Fitting an antibody to a Deinococcus DUF7352 protein

The surface this antibody Fv covers is made mostly of loops, with a few strand residues among them, and mixes nonpolar side chains with polar and charged ones. It belongs to a DUF7352 domain-containing protein from Deinococcus sp. Leaf326. Every structure and outcome here is a computed prediction, not a laboratory measurement.

Target sequence: MTPDPHHIQKYQLLVESSLAIPLSPQAEVIFVSITGPQHTPTIWVRVDRADLTPRVQRAFVLVRNGMPFPSSAQYRGTIAGPFRGPDGNFATRHVVEWPR

Starting design: VH: EVQLQESGPSLVKPSQTLSLTCSVTGDSIELKYWSWIRKFPGNKLEYMGYITLFDYAEYHPSLKSRISITRDTSKNQHYLQLSSVTTEDTATYYCANGLLDYWGEGTLVTVSA VL: DIVLTQSPATLSVTPGDSVSLSCRASQSVYANLHWYQQKSHESPRLLIKYANQLESGIPSRFSGSGSGTDFTLSINSVETEDFGMYFCQQALSDIKTFGGGTKLEIK

Predicted starting complex, target first:
Amino acid sequence: MTPDPHHIQKYQLLVESSLAIPLSPQAEVIFVSITGPQHTPTIWVRVDRADLTPRVQRAFVLVRNGMPFPSSAQYRGTIAGPFRGPDGNFATRHVVEWPR
Amino acid sequence: EVQLQESGPSLVKPSQTLSLTCSVTGDSIELKYWSWIRKFPGNKLEYMGYITLFDYAEYHPSLKSRISITRDTSKNQHYLQLSSVTTEDTATYYCANGLLDYWGEGTLVTVSA
Amino acid sequence: DIVLTQSPATLSVTPGDSVSLSCRASQSVYANLHWYQQKSHESPRLLIKYANQLESGIPSRFSGSGSGTDFTLSINSVETEDFGMYFCQQALSDIKTFGGGTKLEIK
């Protein structure tokens, strides 16, 4: 039995938004990084073409060091720059999926 | 369309606390970033800080000891408090979203005896 | 702190002229540089985001270029409604900073 092919989709995260992305609950965030000349935070999601599970709204938030988030939220990865914190030092951003 | 409107007193005495309200319509404030900016006489703009999820706020380092940005999501409002004001705090105060593509009309606050 | 230096401070032009406004950052902001217009008694208006992306509803005579530390706002054939203040703003830091502004005024 030949497995169905997966493919990877990318989604840029909006700075002002916790906009939900319609994704299968089965879709897996596999990588977080930056893209483009703006250095935009981006997630890469593995999807299965055969997955017919109804899509749900999945929200992704950039969390700074010291910023609180719900205990039920799921960590998805860390982006190590080139961001600057409020003191002007290099800072990380953590991609956290908000609970539904 | 997001709309923002500042409100509060136009005159504040030195050493008092300046308190302003930003009312937001056309979007919920709960899961987004909301900013305060001021413009001094002479056209200098200063980003004061922001508030976001779980009432997390960050401030300009020069203001950190006397600024507070808070919010009330049930009223869809966020607030600026600046304590121990002096005449150097006389400015037009703006609220804006996180990207600074939506701005309020601005409100002139004069600090004078 | 990322300091933005705008030049010239004042630019006196006749409608129909083409002009360029400069913004220099004290360190690289990559493409995280925005341009605003502010006319008298109005709030700032976003013109260009991310160095070169024209905001929806802004006339095509406005354009932006540059990356890193040196950025330019260009106005091709200035119109009478274009007079006012122009500010650059960096968005690389959590605490944004603005340039000192360029006043575009009628000659």

H: and L: mark the antibody's heavy and light chains, and numbered residues without a prefix are the target's. Numbering is sequential along each chain. Each round alters the current lead, initially the starting design.

Problem 1. How does L:Asn32 to Ile, in CDR-L1, fare?

Solution. It is favored by the calculation and becomes the current lead. Asparagine hydrogen-bonds to the Gln38 backbone, whereas isoleucine only grazes Gln38 and His39. Elsewhere, H:Leu31 gains contact with Trp98. The local contacts do not explain the improvement.

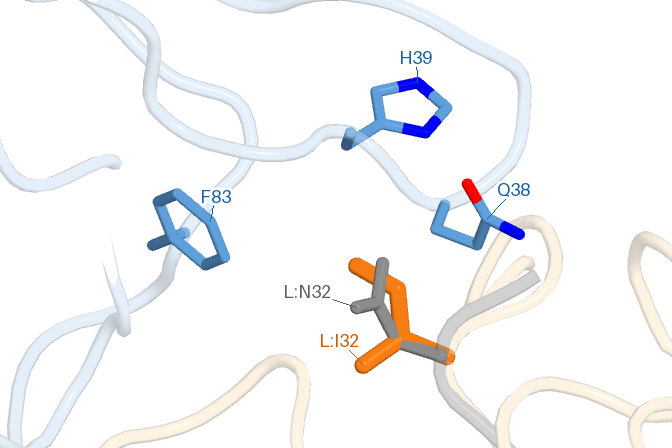
L:Asn32 (gray) to Ile (orange), with the target's Gln38, His39 and Phe83 in blue. These views use one predicted model apiece and draw its polar contacts as dashes; a bond that most other predictions lack is treated as absent in the text.

Problem 2. What follows from H:Phe54 to Asp, in CDR-H2?

Solution. The calculation strongly disfavors it. The ring lies against Pro68 and Pro70, while aspartate keeps only Pro68, and L:Asp94 stops packing against Arg64. In this pose, a small charged group probably suits the nonpolar prolines poorly.

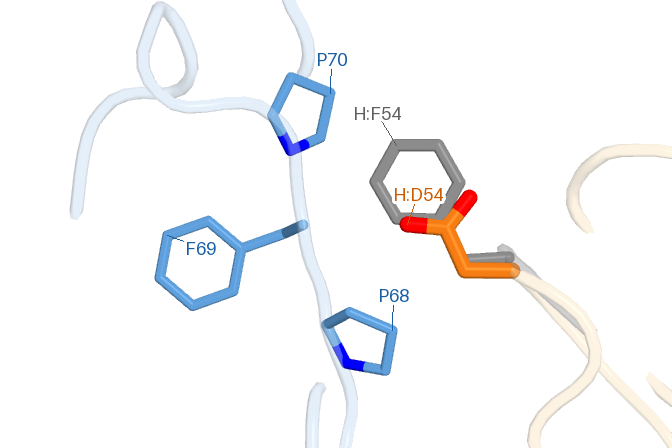
H:Phe54 to Asp, beside Pro68, Phe69 and Pro70.

Problem 3. What does H:Leu99 to Gly do in CDR-H3?

Solution. The calculation is essentially indifferent, and the lead stays. Both residues merely brush Glu16, so removing the side chain apparently costs little.

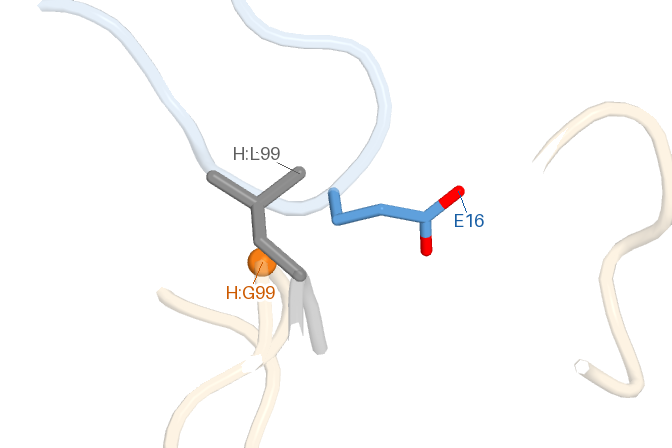
H:Leu99 to Gly, near Glu16.

Problem 4. What happens when H:Tyr50 to Phe in CDR-H2 joins L:Ser93 to Val, L:Asp94 to Glu and L:Ile95 to Leu in CDR-L3?

Solution. The set is strongly disfavored. Without the hydroxyl, H:Phe50 loses the hydrogen bond to Arg64. L:Glu94 keeps the salt bridges to Arg64 and Arg93, but loses the backbone hydrogen bond with Arg84 and the packing against Gly85 and Pro86. L:Val93 rests on Arg84, and L:Leu95 still meets Pro86. The longer acid may displace the loop, though no substitution can be blamed alone.

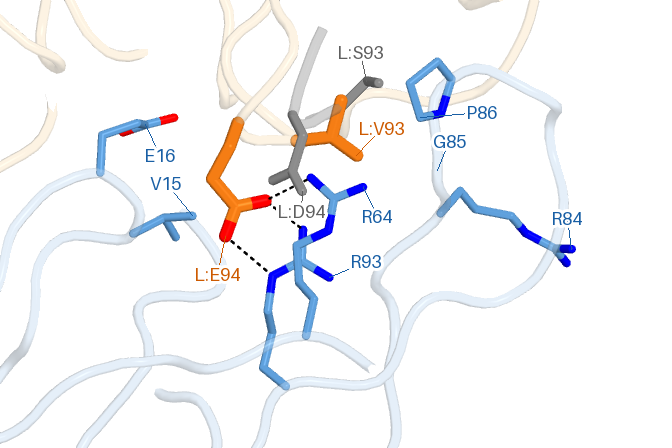
L:Asp94 to Glu and L:Ser93 to Val, near Arg64, Arg84 and Arg93, with the old binder overlaid on the new pose.

Problem 5. How is H:Glu58 to Tyr, in CDR-H2, judged?

Solution. It is disfavored by the calculation. Tyrosine lies against Arg64 and Pro86 as glutamate does, but cannot form its salt bridge with Arg64, suggesting that charge matters here. H:Leu53 also loses contact with Met67.

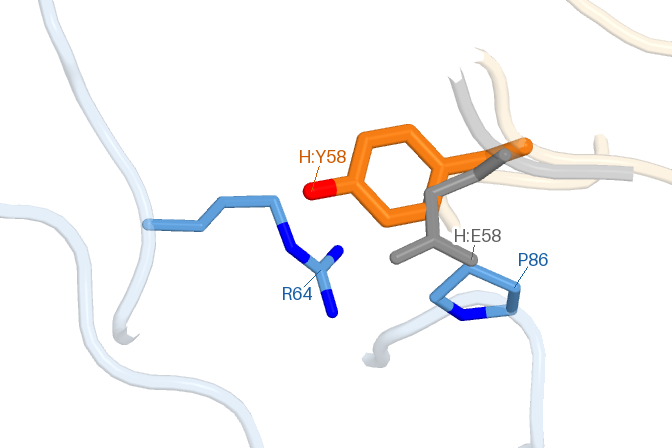
H:Glu58 to Tyr, with Arg64 and Pro86.

Problem 6. What comes of L:Asp94 to Asn, in CDR-L3?

Solution. This substitution is heavily disfavored. Despite sitting near the like-charged Glu16, aspartate forms salt bridges with Arg64 and Arg93 and a backbone hydrogen bond with Arg84. The asparagine variant cannot be placed reliably, so its contacts are unknown. Losing the charge that pairs with the arginines is a plausible cause.

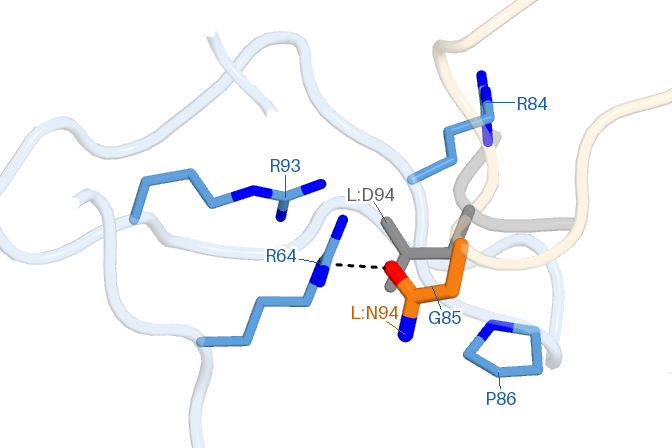
L:Asp94 to Asn, with Arg64, Arg84 and Arg93.

Problem 7. How does the design respond to H:Ala57 to Pro, in CDR-H2?

Solution. The result is about level, and the lead is unchanged. Neither residue touches the target consistently. The hydrogen bond from H:Tyr33 to the Leu62 backbone and the H:Thr52 contact with Met67 disappear without evident cost.

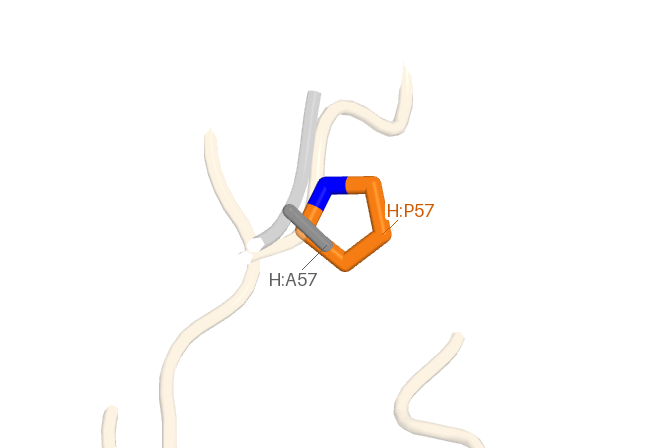
H:Ala57 to Pro, with no target residue near enough to draw.

Problem 8. What about L:Ser93 to Ala, in CDR-L3?

Solution. The calculation shows no clear preference, so serine stays. Serine skims Arg84 and Gly85, while alanine settles against Arg84. The hydroxyl seems dispensable.

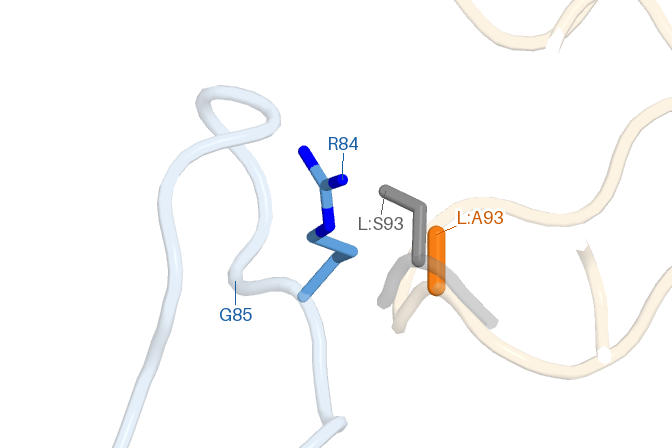
L:Ser93 to Ala, beside Arg84 and Gly85.

Problem 9. Where does H:Leu99 to Tyr, in CDR-H3, leave the design?

Solution. It stands about where it was, and leucine is kept. The ring, like leucine, only grazes Glu16. Together with the glycine result, this suggests that size matters little here in this lead.

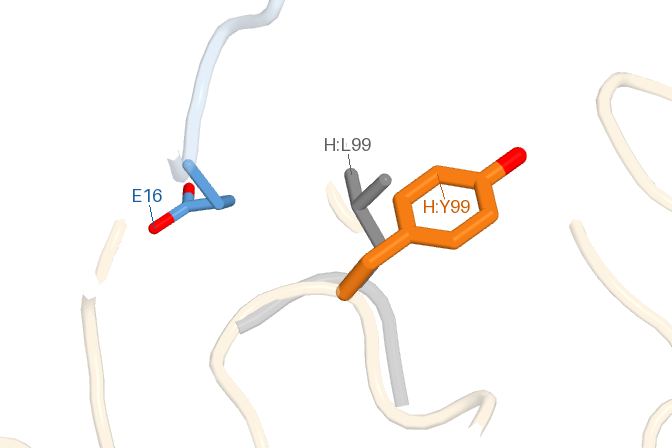
H:Leu99 to Tyr, near Glu16.

Problem 10. How do H:Tyr33 to Phe, H:Phe54 to Trp, H:Leu99 to Trp and L:Tyr30 to Glu, spread over the heavy CDRs and CDR-L1, fare together?

Solution. The calculation disfavors them. H:Trp54 spreads over Val61, Val63, Met67, Phe69, Pro70 and Trp98 and hydrogen-bonds to the Pro68 backbone. L:Glu30 adds a hydrogen bond to His39, while H:Trp99 hardly reaches the target. However, H:Phe33 trades the bond to the Leu62 backbone for contact with Val61, H:Thr52 and H:Leu53 leave Met67, and H:Tyr56 replaces H:Tyr50 in bonding to Arg64. The losses may outweigh the gains, but the individual effects cannot be separated.

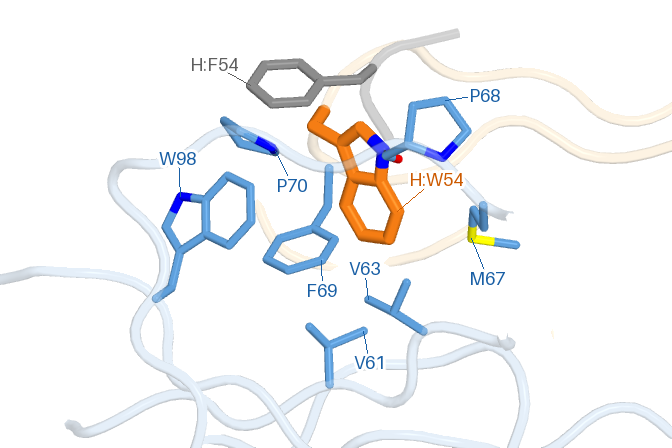
H:Phe54 to Trp, with Val61, Met67, Pro68, Pro70 and Trp98.

Problem 11. What is the effect of L:Leu92 to Tyr, in CDR-L3?

Solution. It is disfavored by a wide margin. Leucine sits against Pro82 and Arg84, and its backbone hydrogen-bonds to that of Arg84. Tyrosine contacts Phe83 and Arg84 but gives up Pro82 and the bond. Its bulk probably pushes the backbones out of alignment.

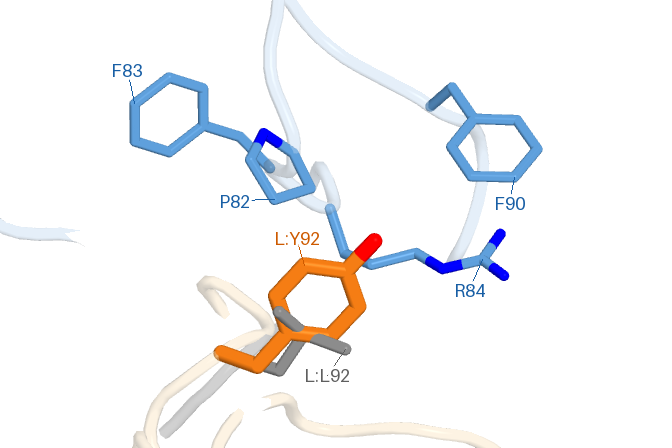
L:Leu92 to Tyr, with Pro82, Phe83, Arg84 and Phe90.

Problem 12. How does L:Ile32 to Thr, in CDR-L1, compare?

Solution. Threonine is disfavored. It keeps the faint touch on Gln38 but loses that on His39. Such marginal contacts offer little explanation.

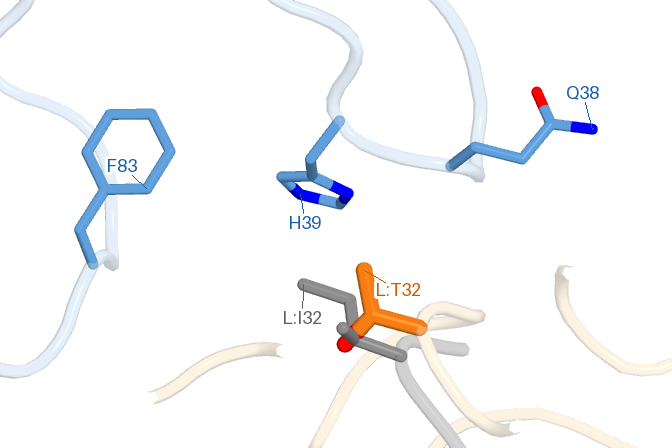
L:Ile32 to Thr, near Gln38, His39 and Phe83.

Problem 13. What results from L:Tyr30 to Lys, in CDR-L1?

Solution. The calculation disfavors lysine. Both side chains lie against His39 and Pro82, so the contacts alone do not say why. A flat ring may fit these cyclic residues better than a flexible, charged chain.

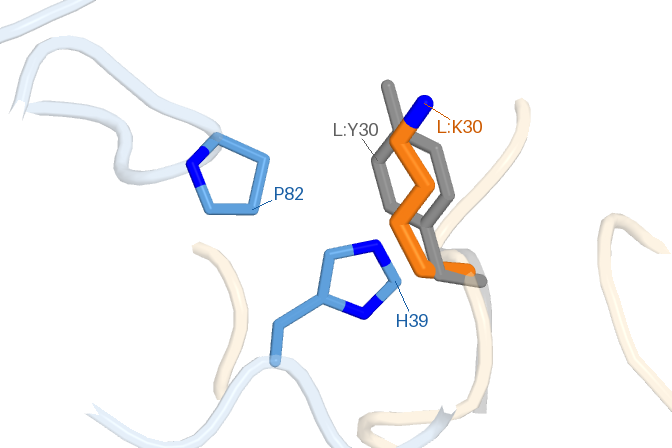
L:Tyr30 to Lys, beside His39 and Pro82.

Problem 14. What happens with H:Ala57 to Pro in CDR-H2, L:Ser28 to Gln and L:Ile32 to Asn in CDR-L1, and L:Ser93 to Ala in CDR-L3?

Solution. The combination is favored by the calculation, and all four pass into the current lead. The restored L:Asn32 rests against Gln38 and hydrogen-bonds to its backbone, and L:Ala93 meets Arg84. H:Pro57 and L:Gln28, like their predecessors, make no lasting contact.

The heavy-chain contacts also shift. H:Leu31 moves its backbone hydrogen bond from Ser18 to Leu19 and leaves Trp98, H:Lys32 reaches Ser18, and H:Tyr33 gains Val15 while losing its bond to Leu62. Since the proline and alanine were each neutral alone and isoleucine earlier beat asparagine, the gain may come from the combination or from the glutamine, which is untested alone.

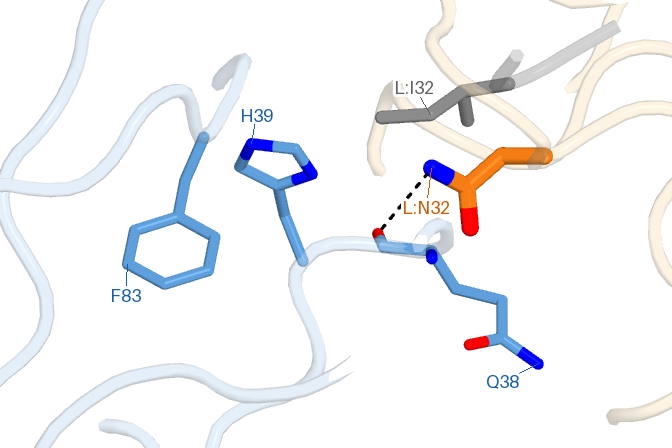
L:Ile32 to Asn, near Gln38, His39 and Phe83.

Problem 15. How do H:Leu53 to Pro and H:Tyr56 to Arg in CDR-H2, H:Gly98 to Arg in CDR-H3 and L:Tyr50 to Thr in CDR-L2 perform together?

Solution. They are strongly disfavored. H:Pro53 keeps Leu19 but loses Trp98, H:Arg56 keeps Pro68 but loses Met67, and the backbone bond between H:Leu31 and Leu19 breaks. H:Arg98 now presses on Glu16, and L:Thr50 retains Gln38. Thinner nonpolar packing may contribute, though this round isolates no cause.

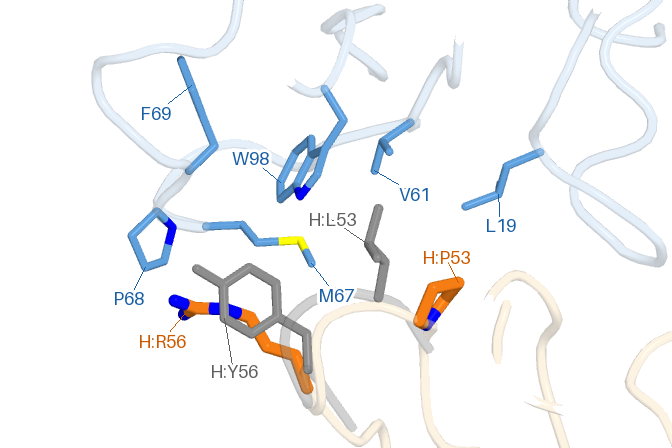
H:Leu53 to Pro and H:Tyr56 to Arg, with Leu19, Met67, Pro68 and Trp98.

Problem 16. What does H:Phe54 to Asp, in CDR-H2, do to the current lead?

Solution. The calculation favors it, and it is carried forward. Phenylalanine in this lead rests on Trp98 rather than the prolines of round 2. Aspartate keeps Trp98 and adds Val61, which H:Leu53 also reaches. Arg64 gains a backbone hydrogen bond from H:Tyr56 and packing from H:Glu58, although some contacts with Glu16 and Arg84 lapse. With the ring no longer covering the prolines, a smaller residue may let the loop settle closer, which could explain the reversal.

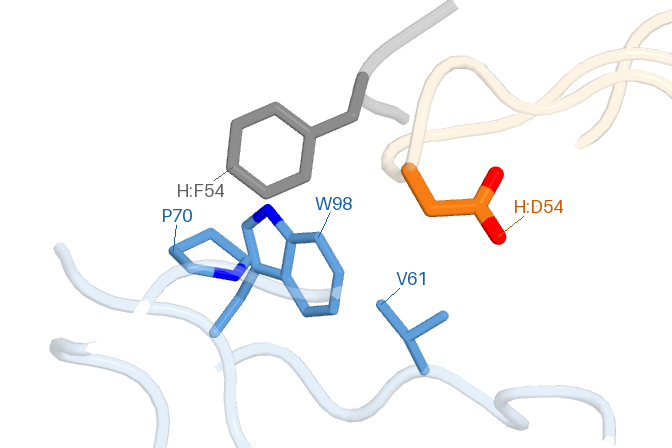
H:Phe54 to Asp, with Val61, Pro70 and Trp98.

Problem 17. How does L:Asn32 to Asp, in CDR-L1, turn out?

Solution. It is strongly disfavored by the calculation. Aspartate loses the hydrogen bond to the Gln38 backbone, and L:Ala31 loses its backbone bond and packing with Pro37. Glu16 exchanges a hydrogen bond from L:Tyr50 for a salt bridge with L:Lys96. Isoleucine also lacked the Gln38 bond yet did well, so the likelier trouble is a negative charge beside backbone carbonyls.

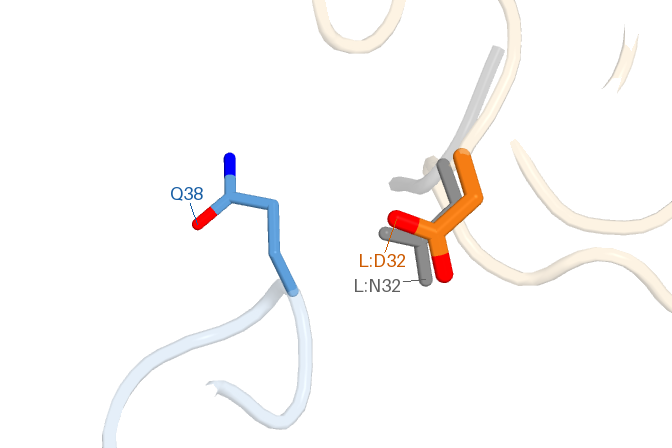
L:Asn32 to Asp, beside Gln38.

The best design is the lead from round 16, which the calculation strongly favors over the start. It carries H:Phe54 to Asp, H:Ala57 to Pro, L:Ser28 to Gln and L:Ser93 to Ala, and its interface is predicted with confidence.

Final design: VH: EVQLQESGPSLVKPSQTLSLTCSVTGDSIELKYWSWIRKFPGNKLEYMGYITLDDYPEYHPSLKSRISITRDTSKNQHYLQLSSVTTEDTATYYCANGLLDYWGEGTLVTVSA VL: DIVLTQSPATLSVTPGDSVSLSCRASQQVYANLHWYQQKSHESPRLLIKYANQLESGIPSRFSGSGSGTDFTLSINSVETEDFGMYFCQQALADIKTFGGGTKLEIK

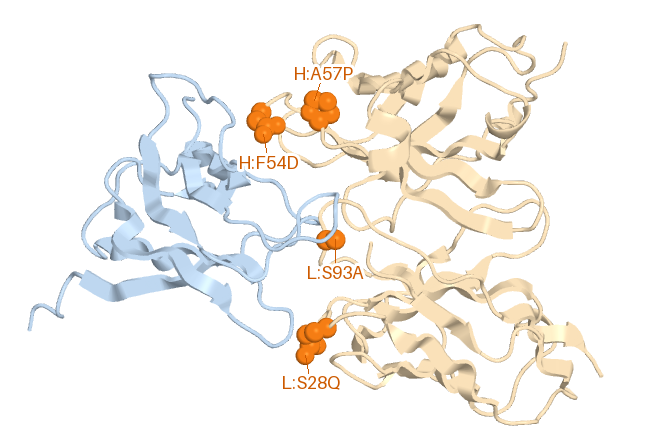
The final complex, with the target pale blue, the binder pale orange and side chains that differ from the start as orange spheres.

Against this target, the predictions favor acids facing the arginines: L:Asp94 at Arg93 and H:Glu58 at Arg64. They favor L:Leu92 against Arg84, with CDR-L3 close enough for backbone hydrogen bonding, and aromatic L:Tyr30 over His39 and Pro82. Beside Gln38, uncharged L:Asn32 or L:Ile32 serves, depending on context. H:Leu53 and H:Tyr56 cover the nonpolar patch of Leu19, Val61, Met67, Pro68 and Trp98, though neither is tested alone.

The predictions argue against neutralizing those acids, and against L:Tyr92, L:Lys30, L:Thr32 and especially charge in the form of L:Asp32. H:Leu99 tolerates both smaller and larger replacements in the earlier lead. H:Asp54 is favored only after the heavy-chain contacts have shifted, so a rejected substitution can merit another try when the pose changes.